The target was dynein light chain Tctex-type 1 from Spirurina: MMSDTYPVENSASHLVPLSQEVQTISKEALDNIIGNSPYWHVTTNQWSQQAVETITTNLVKLNKPYKYIVTCVIMQTNTGAGLSVSSTCYWDKATDLSFTVRWENKAVVTIVNVFAVAI

The starting antibody Fv, numbered sequentially along each chain, was: VH: EVQLVESGGGLVQPGGSLRLSCAASGFSFNLYFMSWVRQAPGKGLEWVSLIWVGGTAYYADSVKGRFIISRDNSKNTLYLQMNSLRAEDTAVYYCARINKKRNSLVWGQGTTVTVSS VL: DIQLTQSPSFLSASVGDRVTITCRASQGIDDYLAWYQQKPGKAPKLLIYGASNLHSGVPSRFSGSGSGTEFKLTISSLQPEDFATYYCQQGYDQTRWTFGQGTRLEIK

All structures and changes in binding described here were predicted by computation, and none was measured.

## Trial 1: heavy-chain S28N, G54M and R102K

We began with three heavy-chain substitutions, S28N, G54M and R102K. S28 and R102 had no steady target contact, and G54 only grazed target Q50.

Together they were expected to enhance affinity, and this became the parent sequence. N28 hydrogen-bonded to target N58, while K102 stayed unengaged. M54 lay against target Q50 and E53, and the backbones of heavy-chain V53 and M54 hydrogen-bonded to that Q50. Methionine may have covered helix surface that glycine could not, but no substitution could be credited alone.

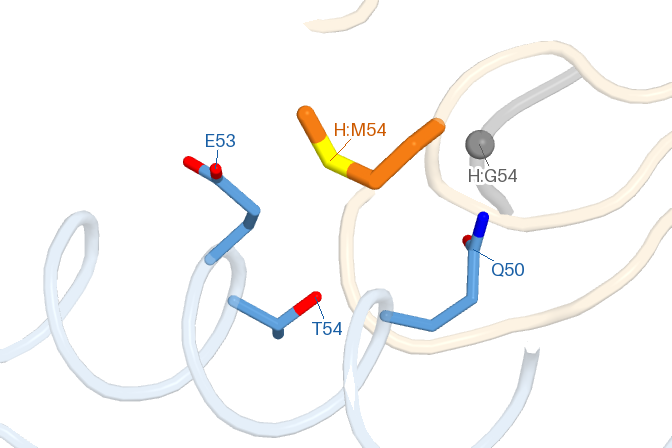
Heavy-chain G54M beside target Q50, E53 and T54, with the old side chain gray, the new one orange and target residues blue. In every panel, a dashed line is a polar contact in that particular model; a bond that most other predictions lack is treated as absent in the text.

## Trial 2: light-chain Y92K

In CDR-L3, Y92K replaced a tyrosine resting on target loop residues P38 and W40.

The substitution was expected to reduce affinity, so the parent stayed. Lysine only brushed P38, and the hydrogen bond from heavy-chain K100 to target S37 disappeared. A flat ring probably suited proline and tryptophan better than a flexible, charged chain.

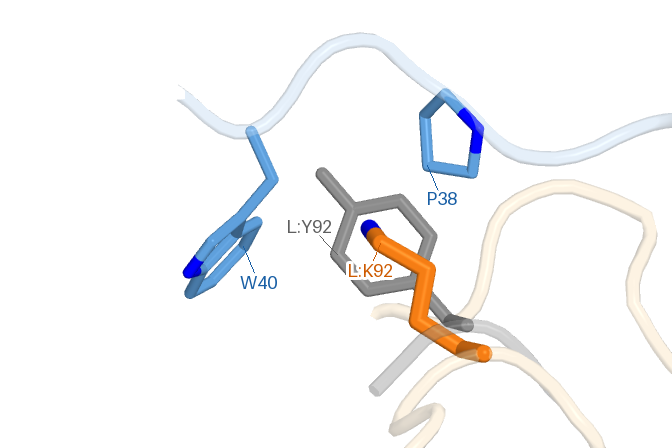
Light-chain Y92K with target P38 and W40.

## Trial 3: heavy-chain Y32H

Next came Y32H in CDR-H1, where the tyrosine leaned on target N32.

Affinity was expected to remain about the same, and tyrosine was kept. Histidine made the same contact, suggesting that a smaller ring could do the job.

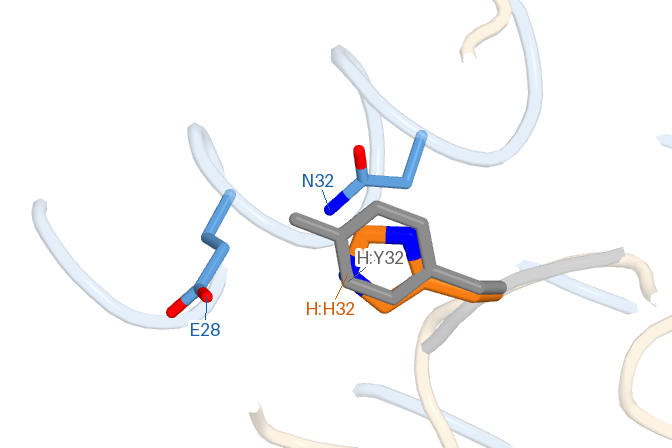
Heavy-chain Y32H with target E28 and N32.

## Trial 4: heavy-chain V53L

V53L lengthened a CDR-H2 side chain that touched target I33 and Q50, with its backbone hydrogen-bonded to the latter.

Little change in affinity was expected, and the parent stood. Leucine preserved those interactions and also reached target T54. Apparently either aliphatic residue sufficed.

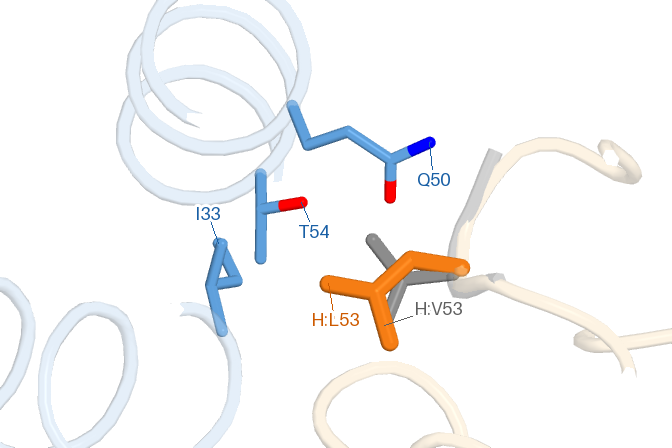
Heavy-chain V53L with target I33, Q50 and T54.

## Trial 5: heavy-chain K101Y

In CDR-H3, K101 formed a salt bridge with target D31 and touched target G35. This trial made K101Y.

Here the expectation was reduced affinity, and lysine stayed. Tyrosine retained only the G35 contact. Being neutral, it could not pair with the aspartate's charge, which likely explained the loss.

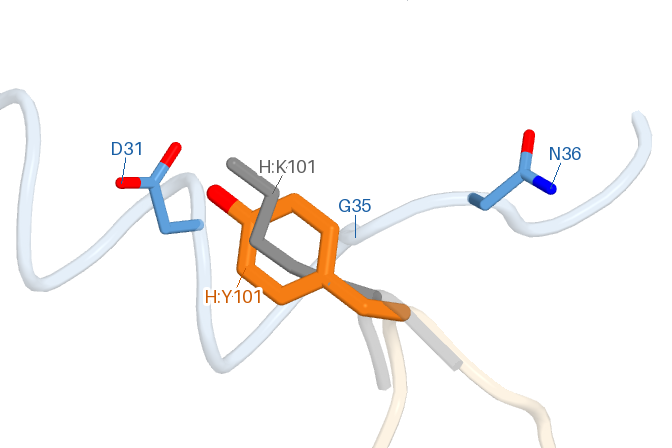
Heavy-chain K101Y with target D31, G35 and N36.

## Trial 6: heavy-chain F33W

F33W enlarged a CDR-H1 ring that sat against target I33.

This was expected to reduce affinity and was not kept. Tryptophan merely skimmed target N32, I33 and W47. Heavy-chain V53 lost its packing, and heavy-chain N30 its hydrogen bond to target N58. The indole may have been too bulky to let its neighbors settle.

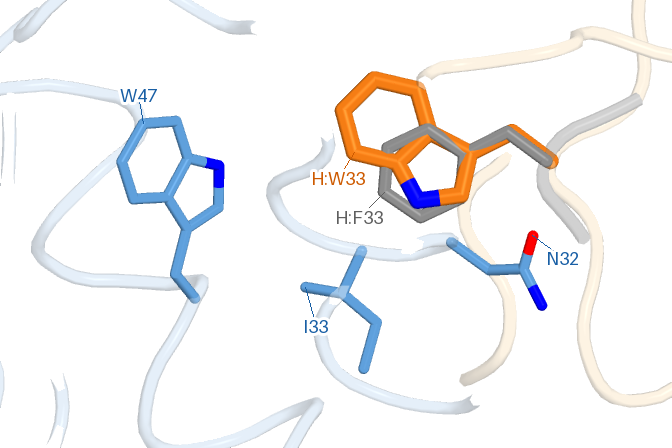
Heavy-chain F33W with target N32, I33 and W47.

## Trial 7: heavy-chain L31F

Two positions back, L31 contacted target E28, A29 and T54. The substitution was L31F.

It was expected to enhance affinity and joined the parent sequence. Phenylalanine held those contacts and extended to target I25 and N58. Its broad, nonpolar face probably filled the space between the target's helices more completely.

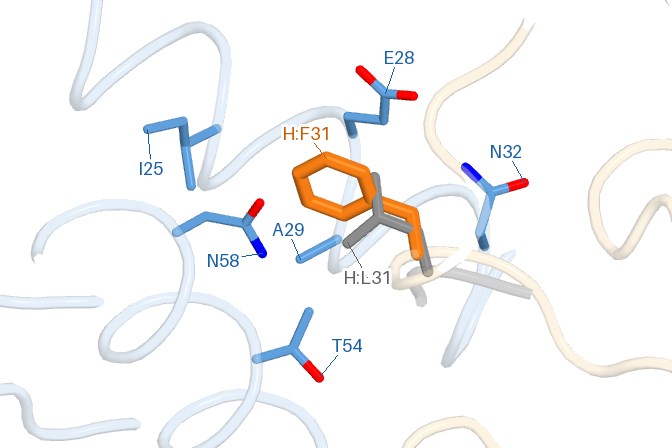
Heavy-chain L31F with target I25, E28, A29, N32, T54 and N58.

## Trial 8: heavy-chain K100N

K100N altered a CDR-H3 lysine lying along target N32 and I34. It hydrogen-bonded to target S37 and the I33 backbone, and shared a backbone-to-backbone bond with target N36.

The expected affinity was essentially unchanged, so lysine remained. Asparagine kept the N36 bond and otherwise bonded only to the target N32 backbone. Heavy-chain N103 lost its bond to the target N36 backbone, while light-chain Q94 gained bonds to target W47 and the I33 backbone. These gains and losses may have balanced.

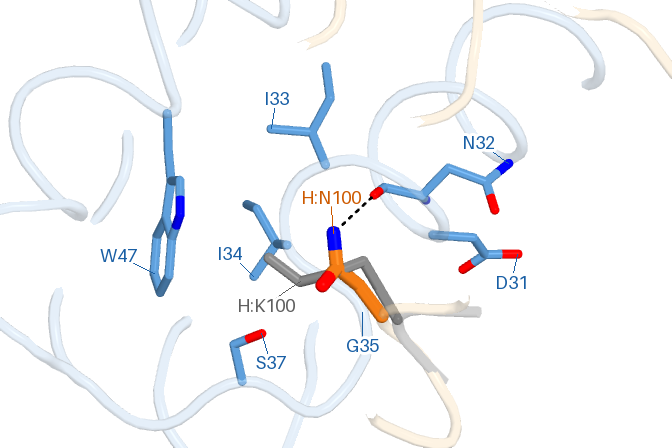
Heavy-chain K100N with target D31, N32, I33, I34, G35, S37 and W47.

## Trial 9: heavy-chain N30Y

Back in CDR-H1, N30Y replaced an asparagine hydrogen-bonded to target N58.

Reduced affinity was expected, and the parent was retained. Tyrosine lay against target T57 and K61 instead, and heavy-chain V53 lost its packing on target I33 and Q50. Although contacts appeared elsewhere, they apparently did not compensate for losing a compact polar anchor.

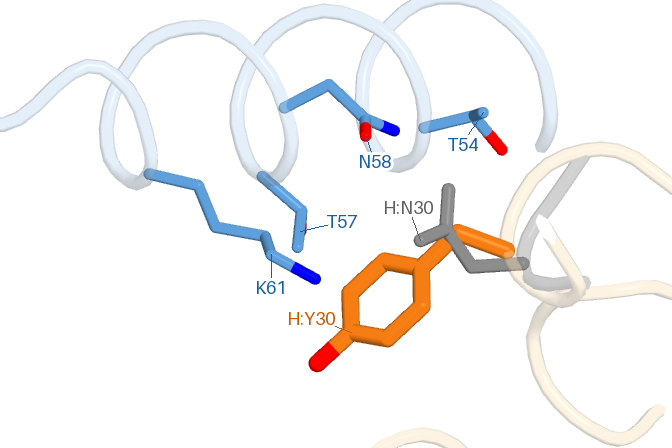
Heavy-chain N30Y with target T54, T57, N58 and K61.

## Trial 10: heavy-chain F33H

We returned to the phenylalanine resting on target I33, this time with F33H.

Histidine was expected to enhance affinity, and it entered the parent sequence. It still packed against I33 and also hydrogen-bonded to that residue's backbone, as heavy-chain K100 gave up its own bond there. Given the tryptophan result, the site seemed to prefer a compact ring able to satisfy a backbone polar group.

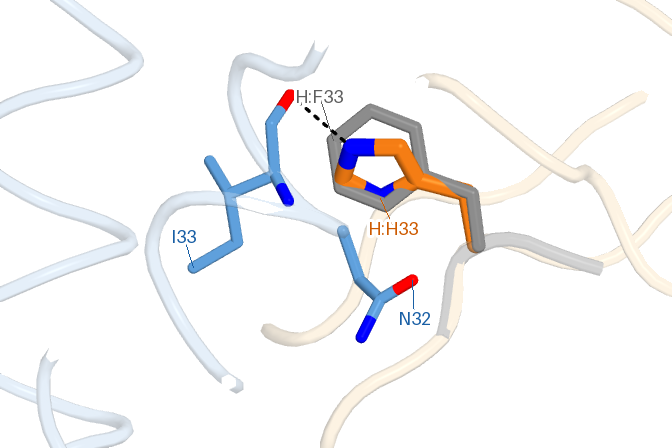
Heavy-chain F33H with target N32 and I33.

## Trial 11: heavy-chain Y32A

Y32A cut the tyrosine against target N32 down to a methyl group.

This was expected to reduce affinity sharply, and tyrosine stayed. Alanine made no steady contact, heavy-chain F31 lost target E28 and A29, and heavy-chain N30 lost its bond to target N58. Since histidine had been tolerated, a ring here may have braced CDR-H1 as well as touching the target.

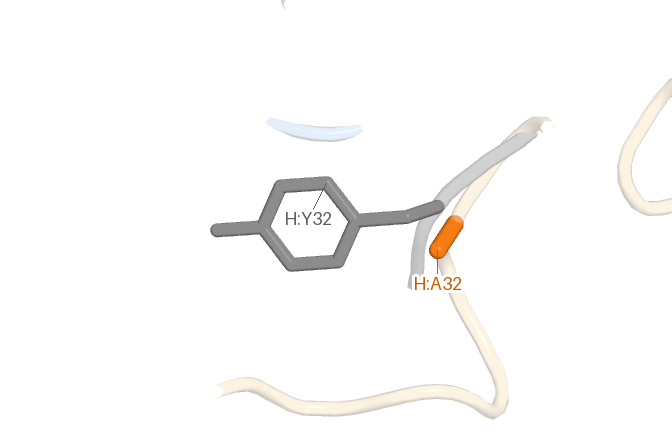
Heavy-chain Y32A, with the previous binder overlaid on the new pose and no target residue near enough to draw.

## Trial 12: heavy-chain W52V

In CDR-H2, W52V replaced a tryptophan spanning target T43, Q46, W47 and Q50.

The smaller residue was expected to reduce affinity and was set aside. Valine reached only Q50, and the backbone bonds from heavy-chain V53 and M54 to that residue vanished. The indole probably both covered the helix and positioned the loop.

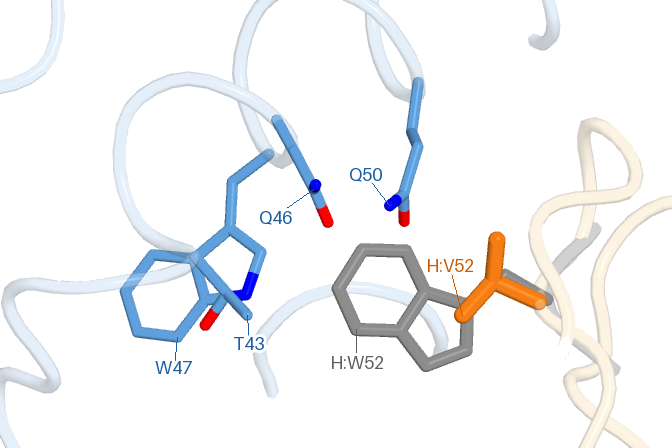
Heavy-chain W52V with target T43, Q46, W47 and Q50.

## Trial 13: heavy-chain T56S

T56S removed a methyl group from a CDR-H2 residue in glancing contact with target Q50.

No appreciable change in affinity was expected, and threonine remained. Serine touched Q50 just as lightly, so the methyl seemed to contribute little.

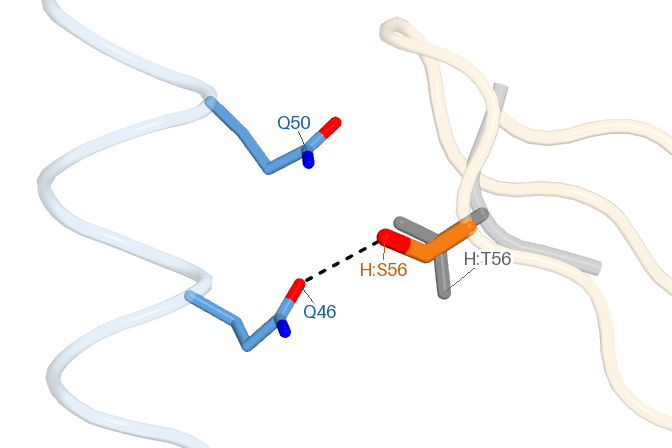
Heavy-chain T56S with target Q46 and Q50.

## Trial 14: heavy-chain N28G

N28G revisited a CDR-H1 asparagine that by now only brushed target E28.

Affinity was expected to hold roughly steady, and the parent was unchanged. Glycine had no lasting contact, suggesting that the asparagine introduced in the first trial mattered little in this background.

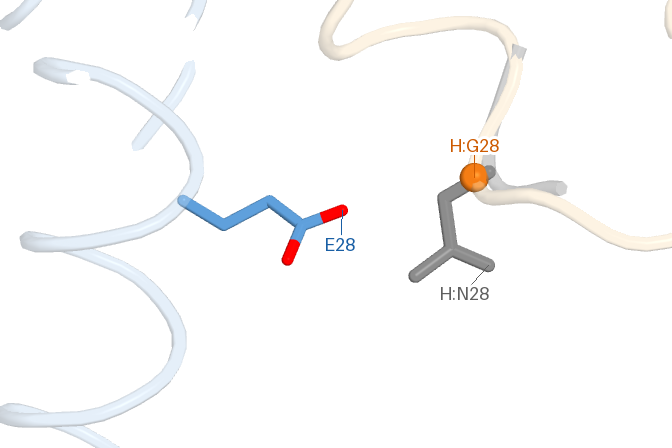
Heavy-chain N28G with target E28.

## Trial 15: heavy-chain Y58F

Y58F took the hydroxyl from a CDR-H2 tyrosine lightly touching target Q46.

The variant was expected to have similar affinity, so tyrosine stayed. Phenylalanine made no steady contact, and the hydroxyl appeared dispensable.

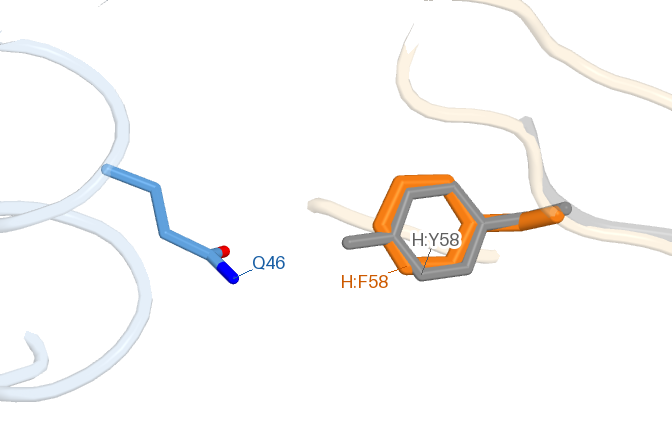
Heavy-chain Y58F with target Q46.

## Trial 16: heavy-chain F31N and K100Y, light-chain Y92D

This trial combined heavy-chain F31N and K100Y with light-chain Y92D. F31 bridged the target's helices, K100 ran along target N32 to I34 and bonded to target N36 and S37, and Y92 rested on target W40.

The combination was expected to reduce affinity greatly and was dropped. N31 offered only a hydrogen bond to target N58, and Y100 kept only the backbone bond to target N36. D92 touched target P38 and bonded through its backbone to target W40. Heavy-chain V53 and M54 lost their bonds to target Q50. New polar contacts probably could not replace the lost packing, though the individual effects were not separable.

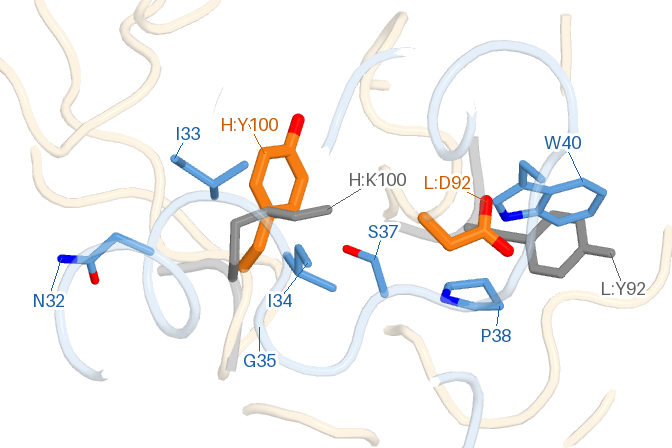
Heavy-chain K100Y and light-chain Y92D with target N32, I33, I34, G35, S37, P38 and W40.

## Trial 17: heavy-chain F31Y and Y32I, light-chain T95D

Heavy-chain F31Y and Y32I came with light-chain T95D. F31 contacted target I25, E28, A29, T54 and N58, Y32 leaned on target N32, and T95 grazed target T43.

A large reduction in affinity was expected, and the parent stood. Y31 traded target I25 for N32, I32 still touched target N32, and D95 had no steady contact. Hydrogen bonds from heavy-chain N30, H33 and V53 disappeared. Losing the ring at heavy-chain position 32 may have unsettled the loop, as with alanine, but the other substitutions could also have been responsible.

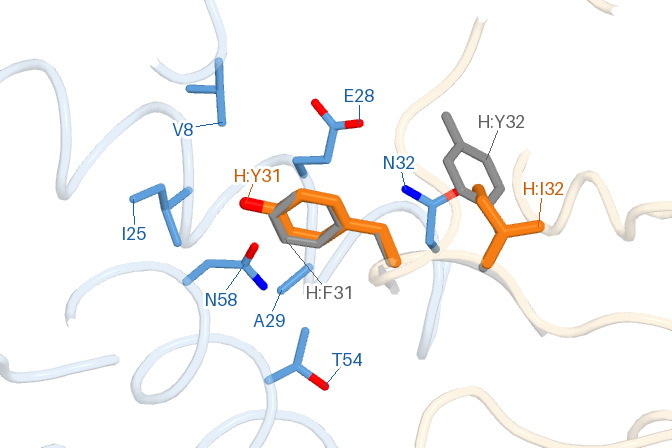
Heavy-chain F31Y and Y32I with target V8, I25, E28, A29, N32, T54 and N58.

## The resulting design

The best design came from trial 10 and carried heavy-chain S28N, L31F, F33H, G54M and R102K. Its interface was confidently modelled, and it was expected to have far higher affinity than the start.

Its sequence was: VH: EVQLVESGGGLVQPGGSLRLSCAASGFNFNFYHMSWVRQAPGKGLEWVSLIWVMGTAYYADSVKGRFIISRDNSKNTLYLQMNSLRAEDTAVYYCARINKKKNSLVWGQGTTVTVSS VL: DIQLTQSPSFLSASVGDRVTITCRASQGIDDYLAWYQQKPGKAPKLLIYGASNLHSGVPSRFSGSGSGTEFKLTISSLQPEDFATYYCQQGYDQTRWTFGQGTRLEIK

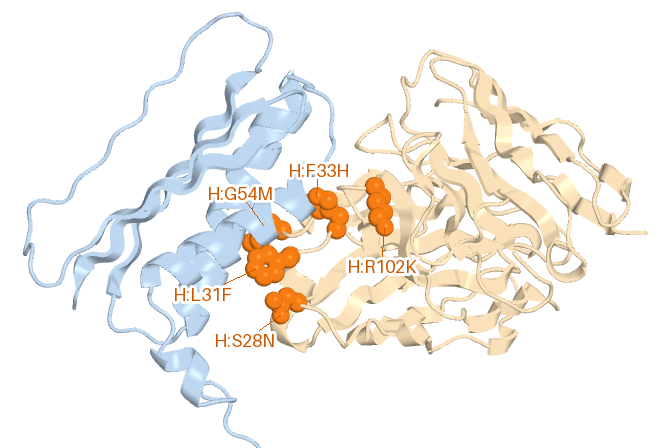
The final complex, with the target pale blue, the binder pale orange and side chains differing from the start as orange spheres.

So what did this target want? Against its helices, the predictions favored a closely fitted heavy-chain CDR-H1: asparagine at 30 for target N58, phenylalanine at 31 between the helices, tyrosine or histidine at 32 against target N32, and histidine at 33 for the target I33 backbone.

They also favored heavy-chain W52 across target T43 to Q50, valine or leucine beside it at 53, and a positive charge at heavy-chain 101 for target D31. Heavy-chain M54 was favored only as part of a group. Along the target loop, lysine or asparagine served at heavy-chain 100, and tyrosine was preferred at light-chain 92 near target W40. Heavy-chain 28, 56 and 58 tolerated the substitutions tried.

The predictions argued against adding bulk at heavy-chain 30 or 33, removing the rings at heavy-chain 32 or 52, giving up the salt bridge, or placing lysine at light-chain 92.